Client: The target is 2-amino-4-hydroxy-6-hydroxymethyldihydropteridine diphosphokinase.

Target sequence: MTKAYLSLGSNMGDRAYHLREALRLLNQVEGIEVRDVSPIYDTAPIGYTDQNAFLNLCASVETTLSAHDLLYHCLDVEQQLHRVRKIHWGPRTCDIDIILYGEEQIQDDELTVPHPRMEERAFVLVPLQDIAPDAIEPKTQRRVGDIPVPDDRVQRTDS

Starting minibinder: MKIDEQIRRAYLYLKDKLRWDGEPLTEEEEEAMEIYFAWQRTNGNLSDEIMERFAKLYRKIMR

This is the structural model for those sequences.
Amino acid sequence: MTKAYLSLGSNMGDRAYHLREALRLLNQVEGIEVRDVSPIYDTAPIGYTDQNAFLNLCASVETTLSAHDLLYHCLDVEQQLHRVRKIHWGPRTCDIDIILYGEEQIQDDELTVPHPRMEERAFVLVPLQDIAPDAIEPKTQRRVGDIPVPDDRVQRTDS
Amino acid sequence: MKIDEQIRRAYLYLKDKLRWDGEPLTEEEEEAMEIYFAWQRTNGNLSDEIMERFAKLYRKIMR
């Protein structure tokens, strides 16, 4: 089994519900077991003030799946949540990104792990550090807890 | 690259633009996202007209 770390975000409808439902759907997949789940964080939209804010969390999973098979199940969960919405509400119900897949480094047309932007945003690093301060970022061999957090605004929501 | 791969790559790029860059999608980008979800829902069974439209969108978006 491999421990992977996911970042989940939702900016439309009942955002917390979509995050919880995404985790529930992931946990139903054979070969995926959701373990630790961070608090939910509210973030202001970056660059545009007229968008709904994202709610964000990180979760750890134990998996027997390859990184690509894990990706395809994450995409399927996103699609399932899109189908539950009314058709003309747009495509942005819940986003799931793989941040780390064990200590592997992967780069191809569909998947880059560690996520190339994981250090750019507090909405990833803050919840990730909540659940995995001792996880190793394999490109530089740093502990996740030691990676400097950007000065973005995030606010814990208690849920 | 195969059209299936292009559809998935465009979706992944547009997800990243929206969430990680914080940029709203254009009307054409929204259209490409909806084609992705239709492609998923139909298991890749989209009309030739829609696939041709997507090819035009892909060139514009990914260039």
């Amino acid at each position: 089994m491999t421990k992977a770390y996911l970042s989940l975000g939702s900016n439309m409808g009942d955002r917390a519900y979509h995050l919880r439902e995404a985790l529930r759907l992931l946990n139903q997949v054979e070969g995926i077991e959701v373990r630790d789940v961070s608090p939910i964080y509210d973030t202001a939209p970056i660059g545009y003030t007229d968008q709904n804010a994202f709610l964000n969390l990180c979760a750890s999973v134990e998996t027997t799946l390859s990184a690509h098979d894990l990706l395809y199940h994450c995409l399927d969960v996103e699609q399932q949540l899109h189908r539950v919405r009314k058709i003309h509400w747009g495509p942005r119900t819940c986003d799931i990104d793989i941040i780390l897949y064990g200590e592997e480094q992967i780069q191809d047309d569909e998947l880059t792990v560690p996520h190339p932007r994981m250090e750019e945003r507090a909405f990833v690093l803050v919840p990730l550090q909540d659940i995995a301060p001792d996880a190793i970022e394999p490109k530089t061999q740093r502990r996740v807890g030691d990676i400097p957090v950007p000065d973005d605004r995030v606010q814990r929501t208690d849920s | 690259m195969k059209i299936d791969e292009q559809i998935r790559r465009a979706y992944l790029y547009l997800k990243d633009k929206l969430r990680w860059d914080g940029e709203p999608l254009t009307e054409e980008e929204e259209e490409a996202m909806e084609i992705y979800f239709a492609w998923q829902r139909t298991n890749g069974n989209l009309s030739d007209e829609i696939m041709e439209r997507f090819a035009k969108l892909y060139r514009k978006i990914m260039r």

Consultant: All structures and binding effects here come from computation, not measurement.

Client: The first trial is Y36→L, in the binder's second helix, where the tyrosine grazes target L75. Does it give the target a stronger partner?

Consultant: No, a weaker one is predicted. Leucine makes no steady target contact, and binder R8 stops packing against target E110. The larger ring may help support neighbouring side chains.

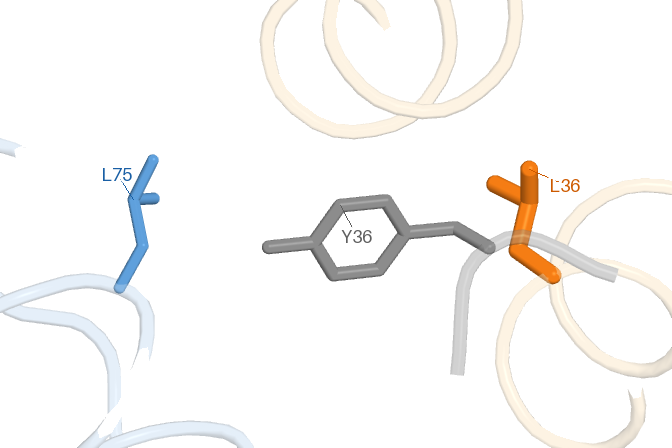
Y36→L near target L75, with the old side chain gray, the new one orange and target residues blue. Dashes in these pictures mark polar contacts in a single prediction; only those that persist from model to model count as bonds in the text.

Client: Binder K15, in the first helix, forms salt bridges with target E78 and D97, lies against D95 and hydrogen-bonds to the I96 backbone. Is binding preserved, improved or reduced following K15→A?

Consultant: Reduced, in the prediction, and no reliable bound arrangement emerges. This acidic patch probably needs lysine's reach and positive charge.

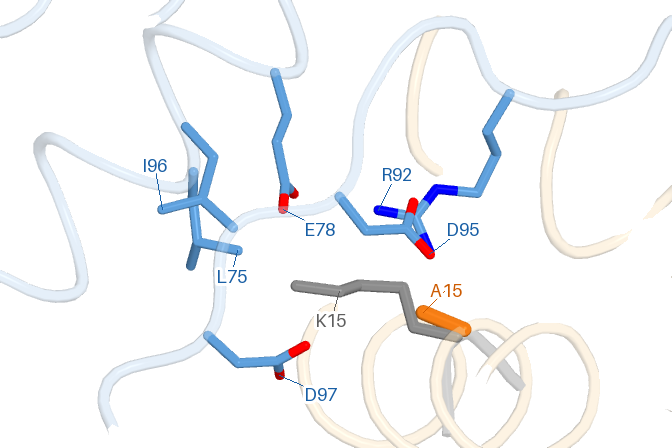
K15→A with target E78, D95, I96 and D97.

Client: Next door, binder D16 only brushes target H115 and R117. Tell me whether D16→E gains or loses affinity.

Consultant: It gains predicted affinity and becomes the working design. Glutamate reaches target R117 to form a salt bridge, while binder L18 leaves target R92. The bridge need not be the cause: aspartate suits helices poorly, so simply replacing it may help.

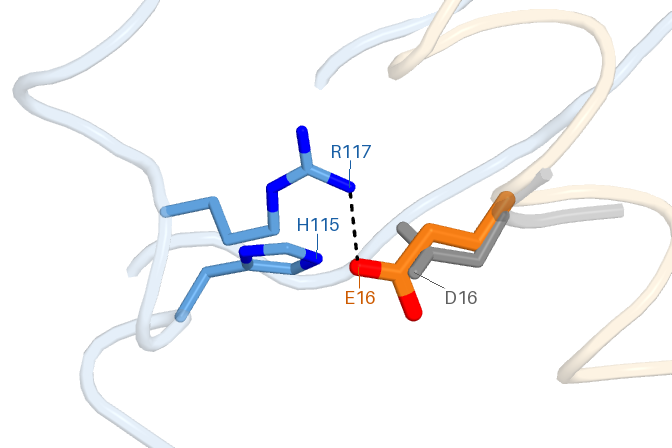
D16→E beside target H115 and R117.

Client: Binder Q40, in the second helix, rests against target Q79. Does Q40→M make a stronger partner?

Consultant: Yes, a stronger one is predicted, so we carry it forward. Methionine also rests on Q79, and binder L18 shifts from target F54 to R92. A flexible, nonpolar side chain may fit better against Q79's hydrocarbon portion.

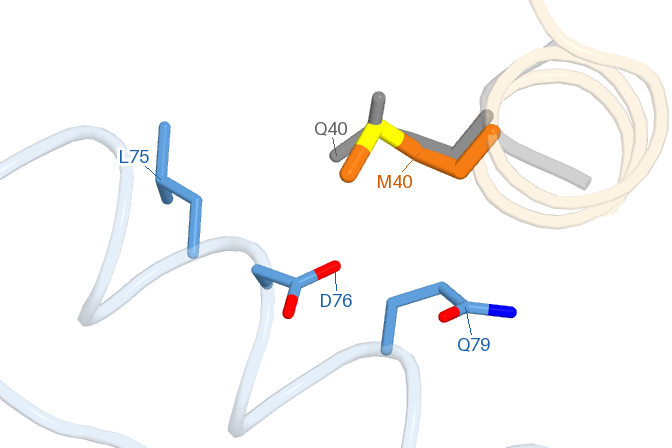
Q40→M near target L75, D76 and Q79.

Client: Binder W20 nestles among target D97, I99, H115, R117, M118, R121, F123 and V124, hydrogen-bonding to D97 and, through its backbone, to R121. What happens to binding with W20→Y?

Consultant: Predicted binding is reduced. Tyrosine keeps the hydrogen bonds but gives up packing on target D97, I99, M118 and R121. Its smaller ring probably underfills the pocket.

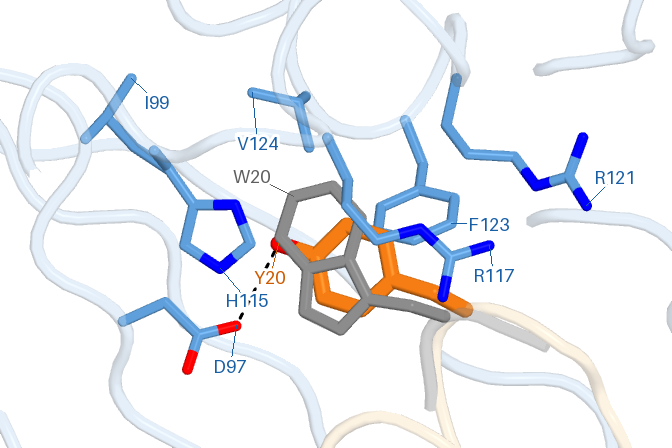
W20→Y among target D97, I99, H115, R117, R121, F123 and V124.

Client: Back to the binder lysine that bridges target E78 and D97. Does K15→N gain or lose affinity?

Consultant: It loses a great deal of predicted affinity, again with no dependable placement on the target. Polarity alone seems insufficient, since asparagine, like alanine, is short and uncharged.

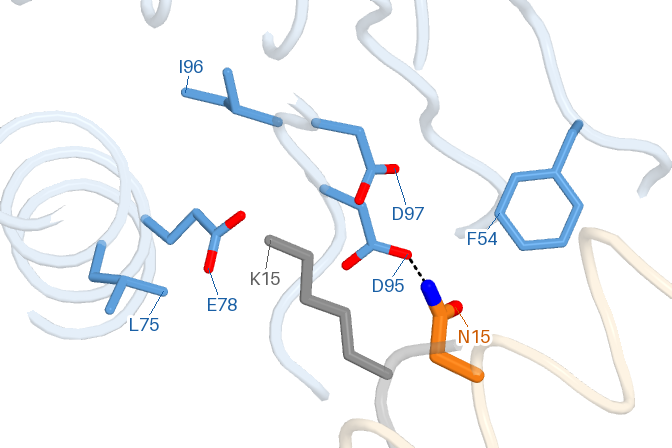
K15→N with target E78, D95, I96 and D97.

Client: Binder E16 now pairs with target R117. Would E16→Q be a stronger partner than the working design?

Consultant: No, an equivalent one is predicted, and we keep glutamate. Glutamine only skims target H115 and R117, suggesting the salt bridge is dispensable.

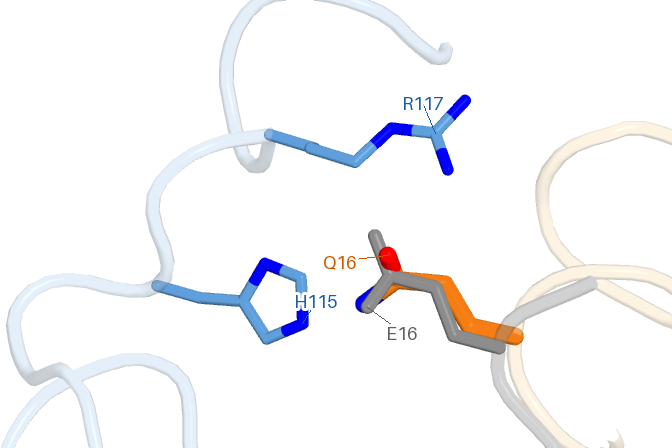
E16→Q beside target H115 and R117.

Client: Binder R41, in the second helix, lightly touches target Q79. Is binding preserved, improved or reduced by R41→K?

Consultant: Preserved, as modelled, so arginine stays. Lysine just brushes target Q79 and R83. Keeping the charge at such a peripheral position probably changes little.

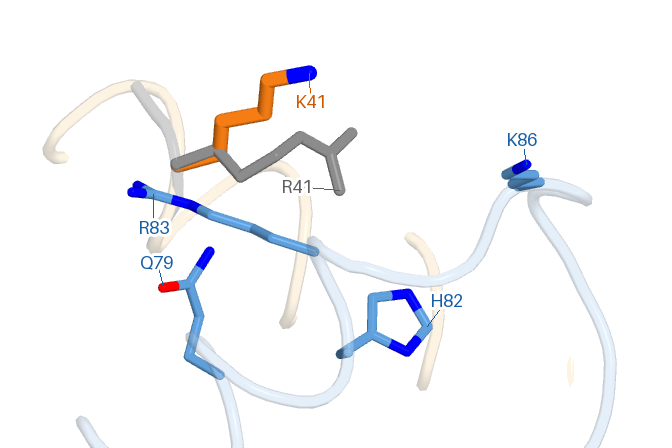
R41→K near target Q79, H82, R83 and K86.

Client: Tell me whether E16→S, at the binder's salt bridge to target R117, gains or loses affinity.

Consultant: Neither; predicted affinity is about unchanged, and E16 remains. Serine hardly reaches R117. With glutamine and serine both matching glutamate, the earlier gain more likely came from removing aspartate.

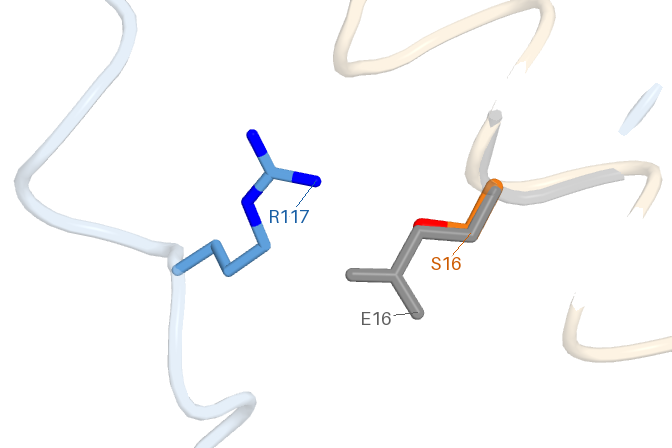
E16→S beside target R117.

Client: Binder M33, in the second helix, lies against target R92. Does M33→I give a stronger partner?

Consultant: No, a comparable one is expected, so methionine stays. Isoleucine touches both target P91 and R92. Either nonpolar side chain seems adequate against this loop.

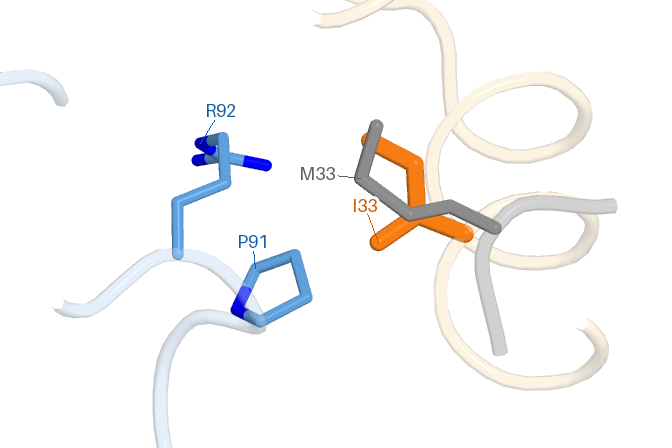
M33→I against target P91 and R92.

Client: Its binder neighbour E34 hydrogen-bonds to target H82. How does binding fare after E34→W?

Consultant: It is predicted to be reduced. Tryptophan finds no lasting target contact, so the mutation probably trades a useful polar bond for exposed bulk.

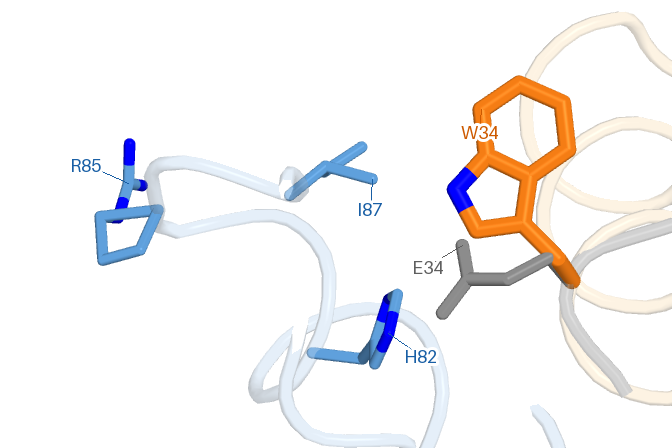
E34→W near target H82, R85 and I87.

Client: Binder R9, in the first helix, has no steady contact with the target. Does R9→V gain or lose affinity?

Consultant: It gains predicted affinity and joins the working design. Valine packs against target D109, as binder M1 now does too. A compact side chain may let this end of the helix settle against the target's loop.

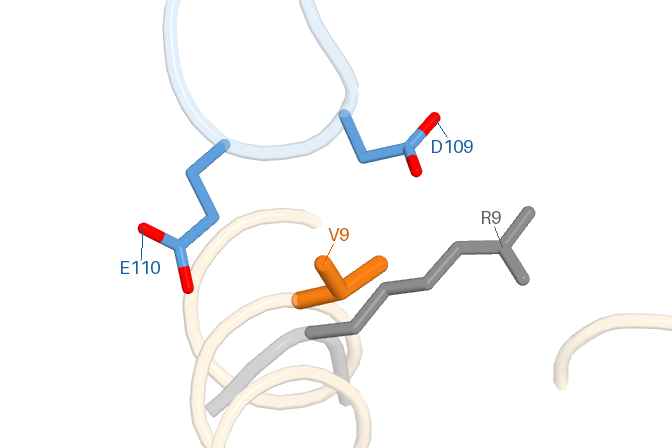
R9→V beside target D109 and E110.

Client: Binder E28, in the second helix, makes no lasting target contact. Is E28→D a stronger partner?

Consultant: No, an equivalent one in the prediction, and we leave it out. Aspartate also stays clear of the target, which likely explains the indifference.

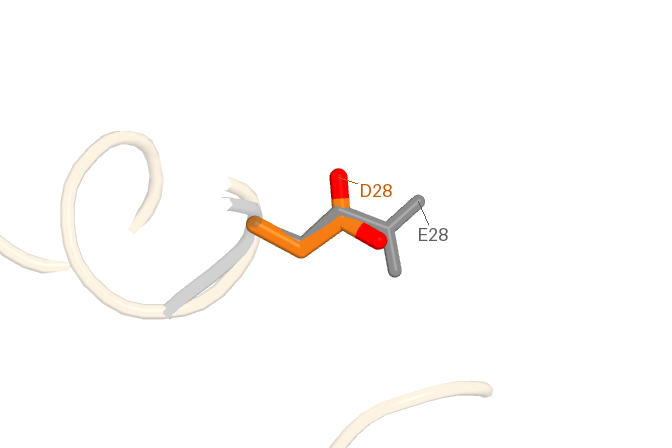
E28→D, with no target residue close enough to draw.

Client: Binder S47 sits in a loop, away from the target. Is binding preserved, improved or reduced following S47→P?

Consultant: Predicted binding is preserved, and serine stays. Proline makes no steady target contact either, and the loop apparently tolerates its rigidity.

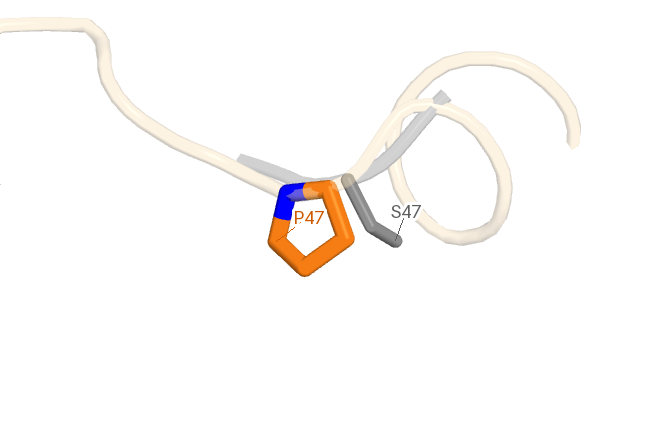
S47→P, with no target residue nearby to show.

Client: Binder Y11, in the first helix, packs against target L75 and E78 and hydrogen-bonds to E78. Tell me whether Y11→F gains or loses affinity.

Consultant: It loses predicted affinity. The ring still meets L75, which binder M40 now touches too, but the contacts with E78 disappear. That points to the hydroxyl as a useful link to the carboxylate.

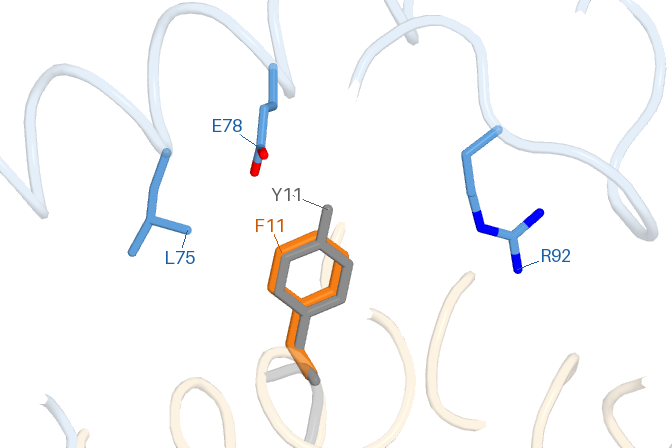
Y11→F with target L75, E78 and R92.

Client: Binder W20 occupies the pocket lined by target I99, M118, F123 and V124. Does W20→D make a stronger partner?

Consultant: No, a far weaker one is predicted. Aspartate forms salt bridges with target R117 and R121, but the binder shifts and its R19 loses hold of target S7. Binder E16 also ends up near the like-charged target D97. Charge pairing apparently cannot replace a filled pocket.

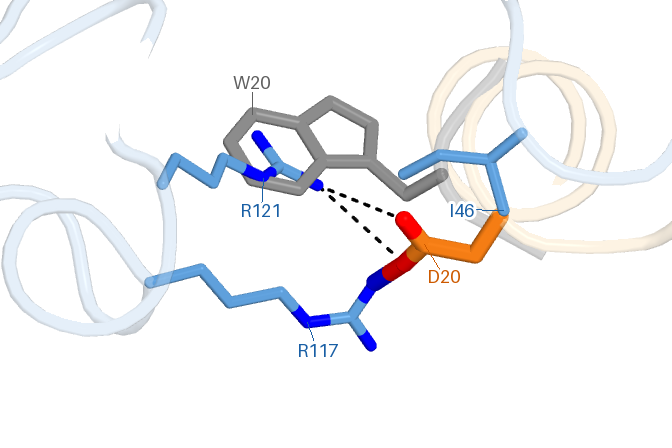
W20→D with target I46, R117 and R121, the old binder overlaid on the new pose.

Client: Which design is best overall?

Consultant: The one carrying R9→V + D16→E + Q40→M. It is predicted to bind far better than the start, with a confidently modelled interface.

Final sequence: MKIDEQIRVAYLYLKEKLRWDGEPLTEEEEEAMEIYFAWMRTNGNLSDEIMERFAKLYRKIMR

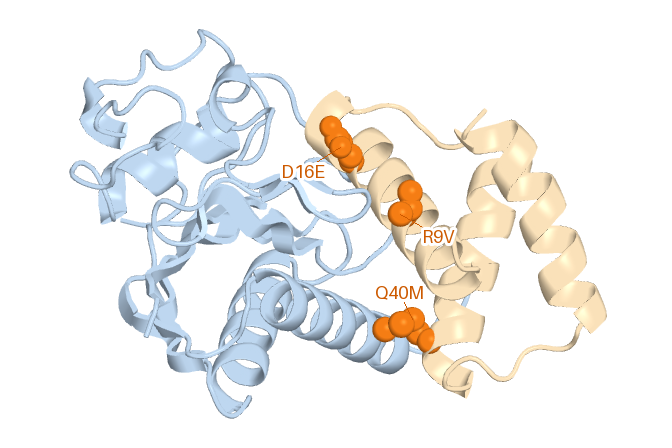
The final complex, target pale blue and binder pale orange, with side chains that differ from the start as orange spheres.

Client: What does this target want from a binder?

Consultant: The predictions favor an interface carried by the binder's first helix. Position 20 wants tryptophan to fill the pocket, position 15 a long, positive side chain for target E78 and D97, and position 11 a tyrosine whose hydroxyl reaches E78. Binder R19 also engages target S7, N56 and D97 closely, though no trial tests it.

Around that core, they favor valine at binder position 9 against target D109, methionine at 40 against Q79, glutamate at 34 for H82, and tyrosine at 36. Position 16 accepts glutamate, glutamine or serine, while 28, 33, 41 and 47 tolerate the swaps tried.

They argue against short, neutral residues at binder position 15, aspartate at 16, smaller or acidic residues at 20, and tryptophan at 34. A new salt bridge is no guarantee of better predicted binding, especially when it costs buried packing.